Recognition of the acetyltransferase YjaB by a nanobody

A binding site that mixes oily and charged groups poses a double problem: a partner must cover the nonpolar surface while replacing the hydrogen bonds that polar groups lose as water leaves. YjaB, a peptidyl-lysine N-acetyltransferase from Escherichia coli, presents such a site to the nanobody considered here. All structures and changes in binding described below are computed predictions, with none measured in the laboratory.

The target sequence is: MVISIRRSRHEEGEELVAIWCRSVDATHDFLSAEYRTELEDLVRSFLPEAPLWVAVNERDQPVGFMLLSGQHMDALFIDPDVRGCGVGRVLVEHALSMAPELTTNVNEQNEQAVGFYKKVGFKVTGRSEVDDLGKPYPLLNLAYVGA

The starting nanobody is: QWQLVESGGGLVQAGGSLRLSCTASGFTLRSYLTGWYRQTAGNEREWVAFINPGGTTKYADSVKGRFTISRDNAKNTVYLQMNSLKPEDTAVYYCATTRILSPDSRLYWGQGTPVTVSS

The predicted pose of the binder on its target:
């Protein structure tokens, strides 16, 4: 698969929400149904307007996206159907080209993402037992140190 | 260094009004999803209202029709206008911001401003 990176288009909002939903459902089965629904409702109100970097296939179809704010990657989501095709690494490399001191966060229970971040060169720099809304989903703080 | 600073809390009689402010420094709020949360002792933080970069607002059912969130981009400030206050609105109110809500991400929080509504 040949992957290109570009900015998101406003008309892609529903497609990107669908990627978010499929990715979260594949990697976050530990969330309560109520909390998962609450998060989706909020994401639908914001994601179409967010200034995302999008990974696209040869047909210019989105297969993943990330949001970068300065040196911090706020979000990274990959369509589970293309998991293992290098999409996440390409997005992280794009982020690093703009933010060499890259940081991010991940649910500790999201084992696939934790493994991915460690493999591409992140190290754990901190941990919280609960998330920012007080939910019992521990968060890890990650910083890029090099592969 | 970026910061969020809440202000405008205090003591007010039931039926009264308060206006909370959340001022950002070090970054521009208009590019962020910004919201208000509130917390009573021993409880989880409760979402109250959001405003997105485009100006679209959402409210918790418990505050609809009484609270209004707004943004002044020139002052880099988000407001919560709280009308028809009830004793159950008593809480510490927090401003929080993010560019996206994700189960894997953190919010950027202020320190909070206490609001007490007496009967």
């Amino acid at each position: 698969m040949v992957i290109s990176i570009r900015r998101s288009r406003h008309e892609e909002g529903e497609e990107l929400v669908a990627i978010w939903c499929r990715s979260v459902d594949a990697t976050h089965d530990f969330l309560s149904a109520e909390y998962r629904t609450e998060l989706e409702d909020l994401v639908r109100s914001f994601l179409p307007e967010a200034p995302l970097w999008v990974a696209v296939n040869e047909r210019d179809q989105p297969v993943g996206f990330m949001l970068l704010s300065g040196q911090h990657m706020d979000a990274l989501f990959i369509d589970p159907d293309v998991r293992g095709c290098g999409v996440g690494r390409v997005l992280v490399e794009h982020a690093l080209s703009m933010a060499p001191e890259l940081t991010t966060n991940v649910n500790e229970q999201n084992e696939q993402a934790v493994g991915f971040y460690k493999k591409v060169g992140f190290k754990v720099t901190g941990r919280s037992e609960v998330d920012d809304l007080g939910k019992p989903y521990p968060l890890l703080n990650l910083a890029y140190v090099g592969a | 260094q970026w910061q969020l600073v809440e202000s405008g809390g205090g003591l007010v009689q039931a039926g009264g009004s308060l206006r909370l402010s959340c001022t950002a420094s070090g970054f521009t709020l208009r590019s962020y999803l910004t919201g208000w949360y509130r917390q009573t002792a021993g409880n989880e933080r409760e979402w109250v209202a959001f405003i997105n970069p485009g100006g679209t607002t959402k409210y918790a059912d418990s505050v609809k029709g009484r609270f209004t969130i707004s943004r002044d981009n020139a002052k880099n400030t988000v407001y919560l206008q709280m009308n028809s206050l009830k004793p159950e609105d008593t809480a510490v109110y927090y401003c929080a911001t993010t560019r996206i809500l994700s189960p894997d991400s953190r919010l950027y929080w202020g320190q909070g401003t206490p609001v007490t509504v007496s009967s």

Residues are numbered sequentially along each chain, without an antibody numbering scheme. The binder's first two recognition loops, CDR1 and CDR2, lie against a helical stretch around target Phe46. Its third, CDR3, reaches target His28, Asp74, Asn107 and Asp132, while its framework meets target Leu133 and Lys135. Each trial modifies the best design so far, called the reference, and is judged against it.

Trial 1 puts phenylalanine in place of Arg106, a CDR3 residue that forms a salt bridge with target Asp132 and hydrogen bonds with target Ser128 and Asn141. The substitution is predicted to reduce affinity greatly, and the binder can no longer be placed reliably. A phenyl ring offers neither charge nor hydrogen-bond donors, which probably explains the loss.

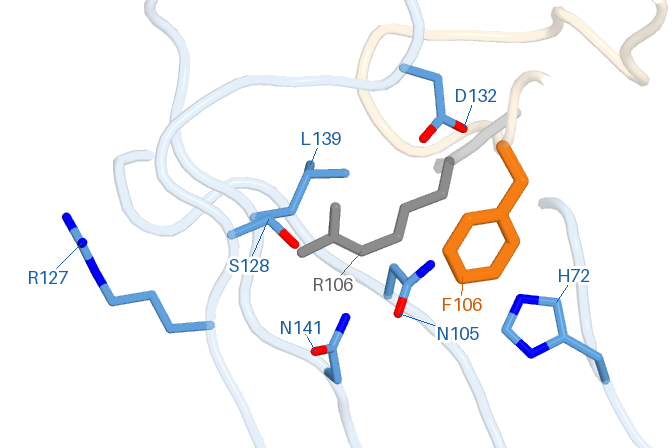
Phenylalanine (orange) replaces binder Arg106 (gray), with target residues including Ser128, Asp132 and Asn141 in blue. Only one of the repeated predictions is pictured each time, with dashes for its possible hydrogen bonds; a bond that most other predictions lack is treated as absent in the text.

Trial 2 puts asparagine in place of Thr56 in CDR2 and phenylalanine in place of Asp104 in CDR3. The threonine has no lasting contact, whereas the aspartate hydrogen-bonds to target His28 and Asn110 and the backbone of target Asn107. The interface is expected to become much weaker. No dependable structure emerges. Loss of the aspartate's polar network is the likelier cause, although the two substitutions are not separated.

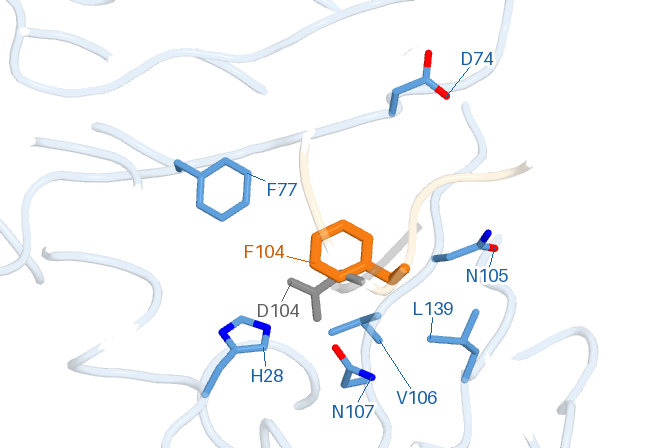
Phenylalanine replaces binder Asp104, shown with target His28, Val106 and Asn107.

Trial 3 puts lysine in place of Arg106, the partner of target Ser128, Asp132 and Asn141. Predicted binding is reduced, and the binder's placement is uncertain. The penalty is smaller than with phenylalanine, suggesting that positive charge helps but cannot replace arginine's flat guanidinium group, which can bridge several acceptors.

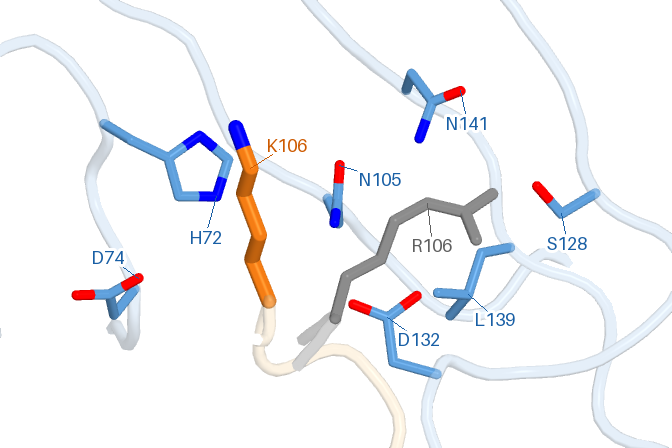
Lysine replaces binder Arg106, shown with target Ser128, Asp132 and Asn141.

Trial 4 puts threonine in place of Ser105, a CDR3 residue that only grazes target Asp74, Asn105 and Leu139. The variant's computed affinity comes out behind the reference. With no trustworthy structure, contacts cannot explain this, though a branched side chain might disturb the loop in this setting.

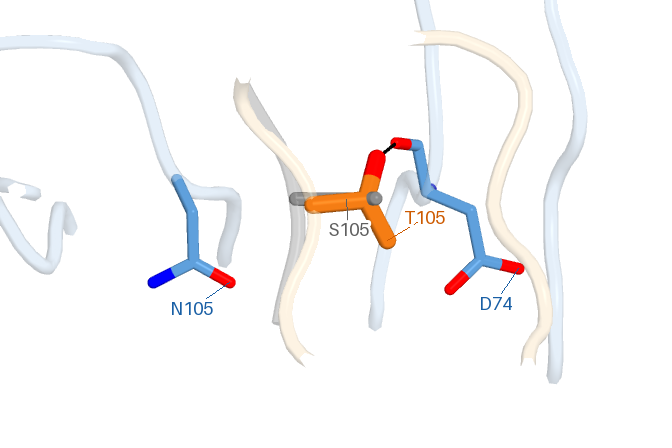
Threonine replaces binder Ser105, shown with target Asp74 and Asn105.

Trial 5 puts alanine in place of Leu107 in CDR3, which rests against target Asp132 and hydrogen-bonds to it through the main chain. The substitution is predicted to preserve affinity, and the reference stays. The packing disappears but the hydrogen bond survives, so the leucine side chain appears to contribute little.

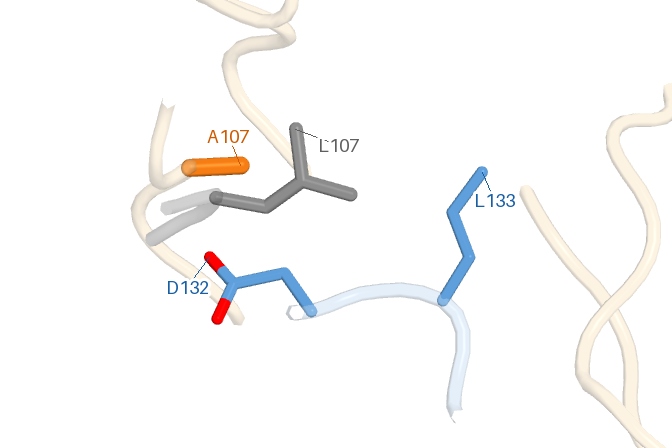
Alanine replaces binder Leu107, shown with target Asp132 and Leu133.

Trial 6 puts serine in place of Arg30 in CDR1, with tryptophan in place of Arg99 and phenylalanine in place of Leu107 in CDR3. The first has no regular partner; the others lie against target Asp74 and Asp132, respectively. The modelled interface becomes neither stronger nor weaker, and nothing is retained. The tryptophan touches target Ser69 and Asp74, and the phenylalanine extends to target Leu133. Binder Glu44 loses its salt bridge to target Lys135, perhaps offsetting the added packing.

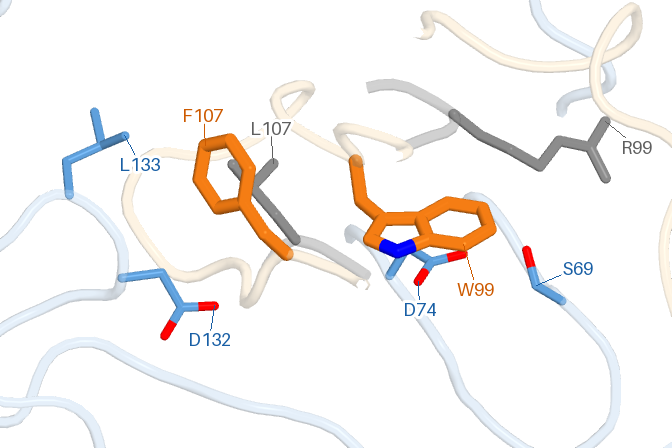
Tryptophan and phenylalanine replace binder Arg99 and Leu107 near target Ser69, Asp74, Asp132 and Leu133, with the earlier binder superimposed on the new pose.

Trial 7 puts leucine in place of Thr56, tryptophan in place of Arg99 and histidine in place of Ser105. Of these, only the arginine makes a firm contact, with target Asp74. Binding, as predicted by computation, falls sharply, and no arrangement of the complex is convincing. Since the tryptophan is tolerated in trial 6, suspicion falls on the leucine or on the bulky histidine between binder Asp104 and Arg106.

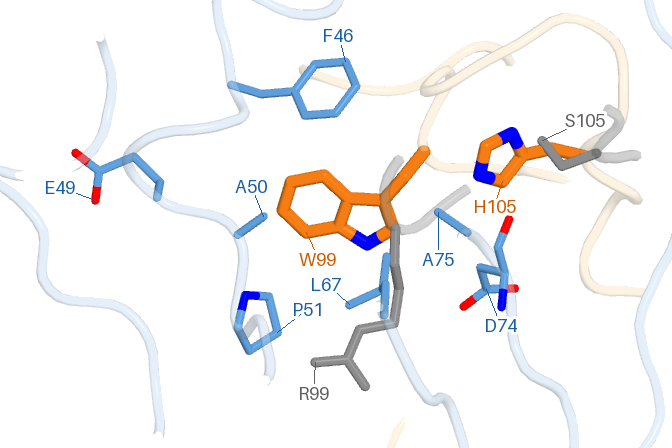
Tryptophan and histidine replace binder Arg99 and Ser105, shown with target Phe46, Leu67 and Asp74.

Trial 8 puts histidine in place of Ile100 and threonine in place of Tyr108, two CDR3 residues without persistent target contacts. Predicted affinity comes out ahead, and this variant becomes the reference. The histidine lies against target Asp74, while the threonine stays clear of the target. Binder Trp2, Arg45 and Pro53 gain contacts with target Ser69, Leu133 and Glu49, respectively. A polar ring plausibly suits the neighboring carboxylate, but either substitution could be helping the loop settle.

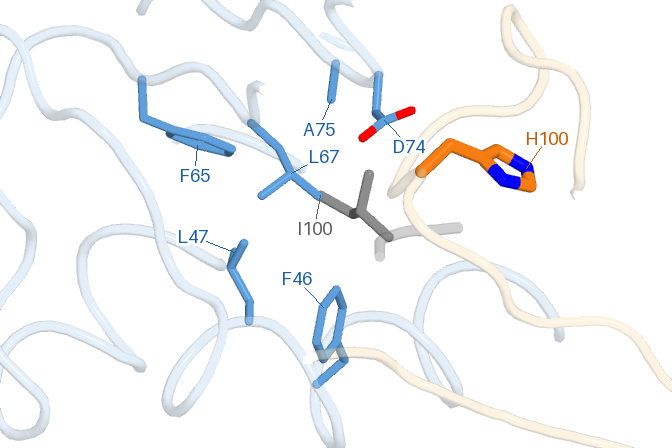
Histidine replaces binder Ile100, shown with target Phe46, Leu67 and Asp74.

Trial 9 puts arginine in place of Tyr32, leucine in place of Asn52 and threonine in place of Ser105, one in each loop. The tyrosine brushes target Phe46 and Ser69; the asparagine and serine hydrogen-bond to the target backbone at Ser45 and Asp74, respectively. The interface is expected to become far weaker, and its geometry is unresolved. Leucine cannot reproduce the amide's hydrogen bond, but any of the three changes may contribute.

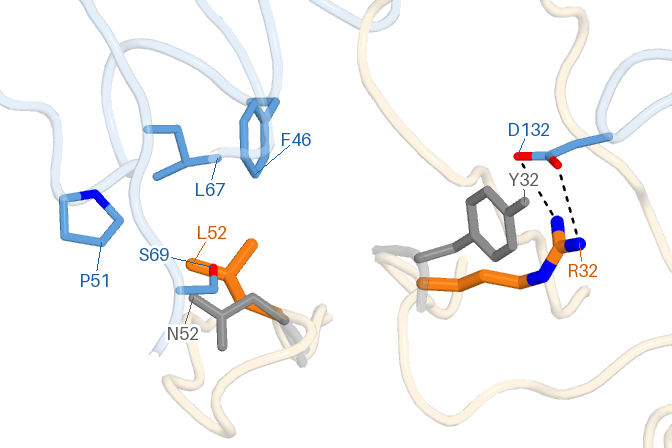
Leucine and arginine replace binder Asn52 and Tyr32, shown with target Phe46, Pro51 and Ser69 and the earlier binder superimposed on the new pose.

Trial 10 puts proline in place of His100 and phenylalanine in place of Leu101. The histidine touches target Asp74; the leucine sits among target Val43, Phe46 and Leu47, its backbone bonded to target Trp20. Predicted binding is essentially unchanged, so the reference stands. The proline meets target Phe46, Leu67 and Ala75, and the phenylalanine meets target Leu42. Binder Asp104 loses contacts with target Asn107, suggesting that gains and losses along the loop cancel.

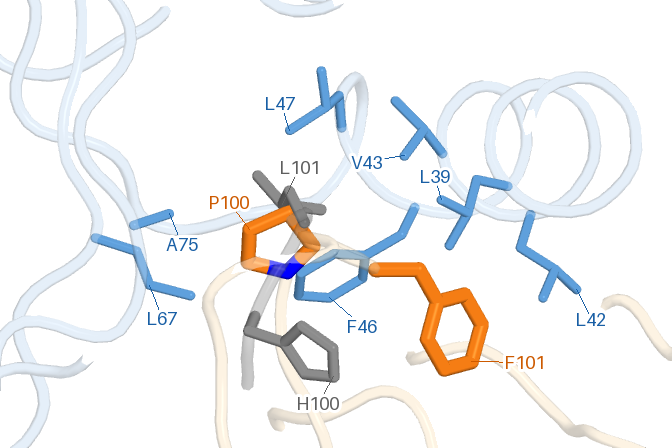
Proline and phenylalanine replace binder His100 and Leu101, shown with target Leu42, Phe46 and Leu67.

Trial 11 puts threonine in place of Ser31, a CDR1 residue in marginal contact with target Phe46 and Pro51. The substitution is predicted to enhance affinity and enters the reference. Threonine now rests on target Pro51, probably because its extra methyl group offers nonpolar surface to the ring. The gain comes despite a lost backbone hydrogen bond between binder Asp104 and target Val106.

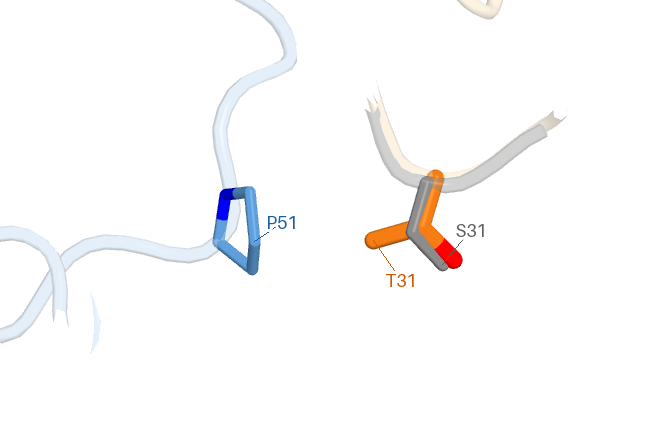
Threonine replaces binder Ser31 beside target Pro51.

Trial 12 puts tryptophan in place of Arg99, which by now touches target Leu67 and forms a salt bridge with target Asp74. The modelled interface is about as strong as before, and the arginine stays. The indole covers target Phe46, Ala50, Pro51 and Leu67, while binder Thr31 loses its contact with that proline. Nonpolar burial seems roughly to repay what is given up.

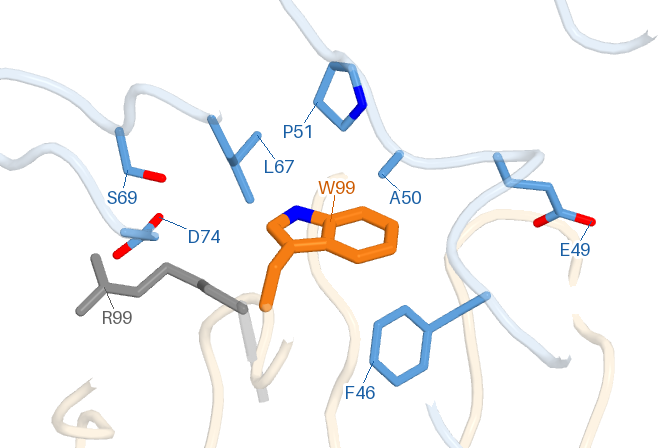
Tryptophan replaces binder Arg99, shown with target Phe46, Pro51, Leu67 and Asp74.

Trial 13 puts proline in place of His100, threonine in place of Ser105 and tyrosine in place of Leu107. In the reference, the histidine only skims target Val43, the serine bonds to the backbone of target Asp74, and the leucine's backbone bonds to target Asp132. Predicted binding is greatly reduced. The proline reaches target Leu42 and Phe46 and the tyrosine reaches target Leu133, but the threonine lacks the serine's hydrogen bond. Binder Thr31 and Tyr32 also lose contacts, so a reshaped CDR3 may be unsettling CDR1.

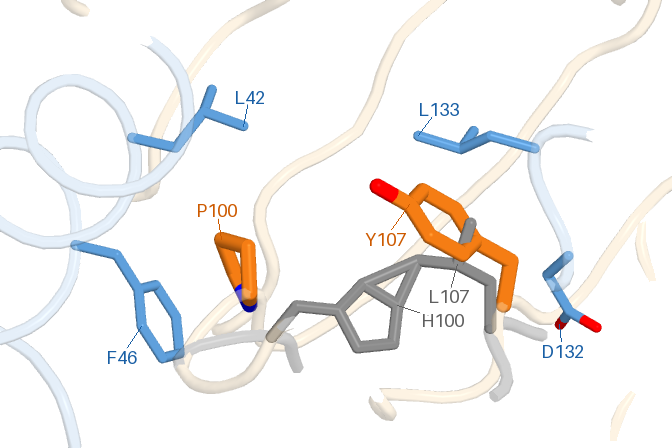
Proline and tyrosine replace binder His100 and Leu107, shown with target Leu42, Phe46, Asp132 and Leu133.

Trial 14 puts arginine in place of Thr56, proline in place of His100 and phenylalanine in place of Leu101. Only the leucine is well engaged, against target Phe46, Leu47, Leu67 and Ala75. Computed affinity comes out far behind. The local contacts do not explain it: the arginine pairs with target Glu49, and both rings find nonpolar partners. The cost may lie in the framework, where binder Glu44 and Arg45 lose contacts with target Lys135 and Leu133.

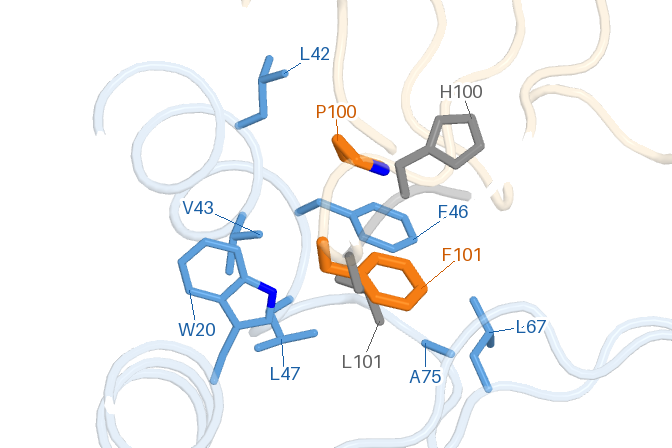
Proline and phenylalanine replace binder His100 and Leu101, shown with target Trp20, Phe46, Leu47 and Leu67.

Trial 15 puts threonine in place of Ser105 and tyrosine in place of Leu107, the hydrogen-bond partners of target Asp74 and Asp132. The pair is predicted to preserve affinity and is not adopted. The threonine bonds to target His72 and Asn105 and the tyrosine covers target Leu133, perhaps balancing the lost salt bridge of binder Arg99. Threonine is therefore tolerable here in some surroundings. Trial 13 differs only by Pro100, which identifies the proline as harmful in that combination.

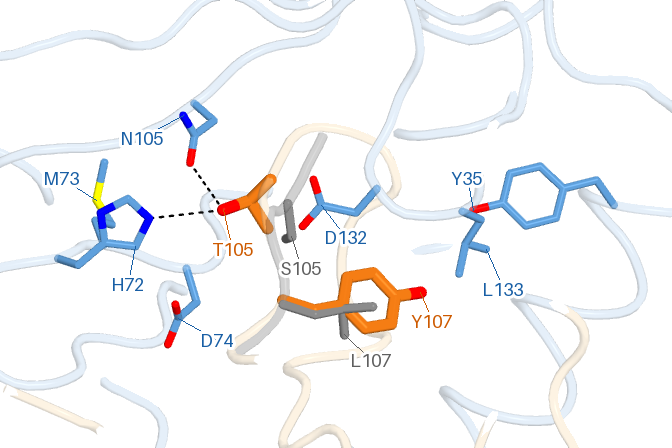
Threonine and tyrosine replace binder Ser105 and Leu107, shown with target His72, Asp74, Asn105 and Leu133.

Trial 16 puts arginine in place of Thr56, tryptophan in place of Arg99 and tyrosine in place of Thr108. Neither threonine has a stable partner, while the outgoing arginine contacts target Leu67 and Asp74. The interface is expected to become much weaker. The new arginine engages target Ser45 and Glu49, the tryptophan sits much as in trial 12, and the tyrosine makes only glancing contacts. These offer no clear explanation, but since tryptophan alone is neutral, one or both of its companions are implicated.

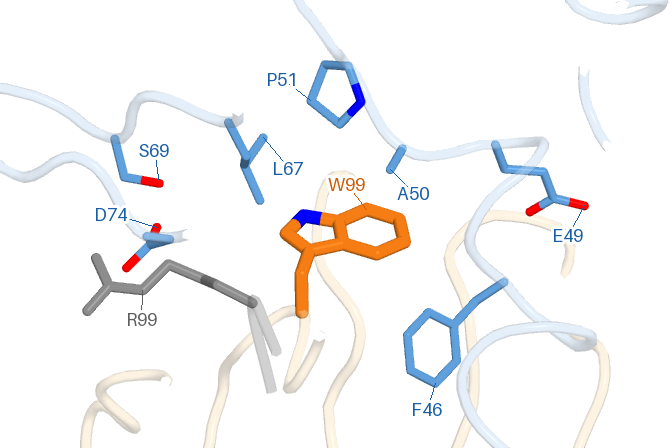
Tryptophan replaces binder Arg99, shown with target Phe46, Glu49, Pro51 and Leu67.

Trial 17 puts tryptophan in place of Arg99, proline in place of His100 and phenylalanine in place of Leu101. The arginine pairs with target Asp74, the histidine is scarcely engaged, and the leucine lies among target Phe46, Leu47, Leu67 and Ala75. Predicted binding improves, and the variant becomes the reference. Both aromatic side chains contact target Phe46, Ala50 and Leu67, with the tryptophan also reaching target Pro51 and the phenylalanine target Val43 and Leu47. Binder Phe50 and Asn52 close in on target Phe46 as well. The proline hardly touches the target and may instead shape the loop. The parts are neutral in trials 10 and 12, which suggests cooperation, although trial 10 also lacks Thr31.

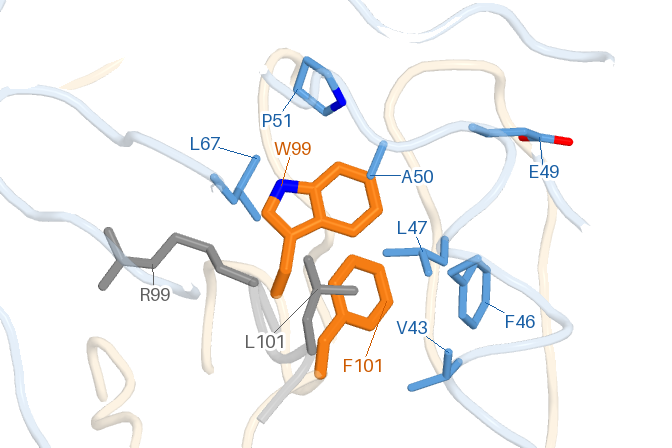
Tryptophan and phenylalanine replace binder Arg99 and Leu101, shown with target Val43, Phe46, Leu47, Pro51 and Leu67.

This variant is the best overall, carrying Thr31, Trp99, Pro100, Phe101 and Thr108. It is predicted to bind far better than the starting nanobody, and its interface is modelled with confidence.

Its sequence is: QWQLVESGGGLVQAGGSLRLSCTASGFTLRTYLTGWYRQTAGNEREWVAFINPGGTTKYADSVKGRFTISRDNAKNTVYLQMNSLKPEDTAVYYCATTWPFSPDSRLTWGQGTPVTVSS

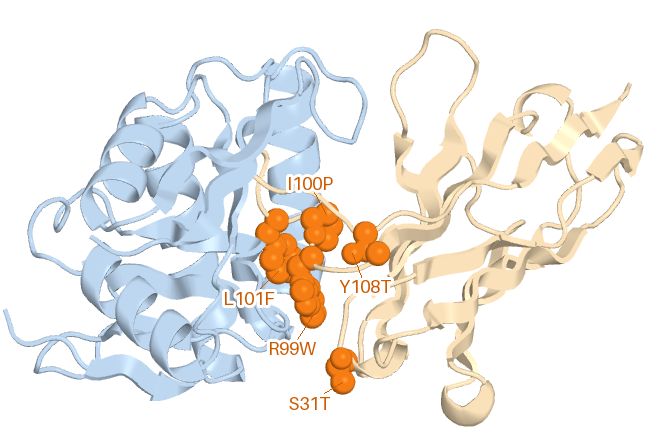
The final complex shows the target in pale blue and the binder in pale orange, with side chains that differ from the start as orange spheres.

The predictions favor a binder whose CDR3 serves two kinds of surface. On the polar side, they favor arginine at position 106, facing target Ser128, Asp132 and Asn141, where even lysine falls short. Less directly, they support aspartate at 104, facing target His28 and Asn110, and a small serine at 105. On the nonpolar side, they favor tryptophan, proline and phenylalanine together at 99 to 101, covering the patch around target Phe46 and Leu67. Threonine at 31 helps when introduced, although its contact with target Pro51 is later lost. Position 107 seems to act mainly through its backbone and accepts varied side chains.

The predictions argue against swapping the polar anchors for aromatic rings, and against assuming that proline at 100 suits any neighbors. They also counsel keeping binder Thr56, since every variant replacing it fares much worse, though always alongside other substitutions. Finally, they favor preserving the framework's contacts with target Leu133 and Lys135, because a new salt bridge or extra packing need not repay losses elsewhere in the interface.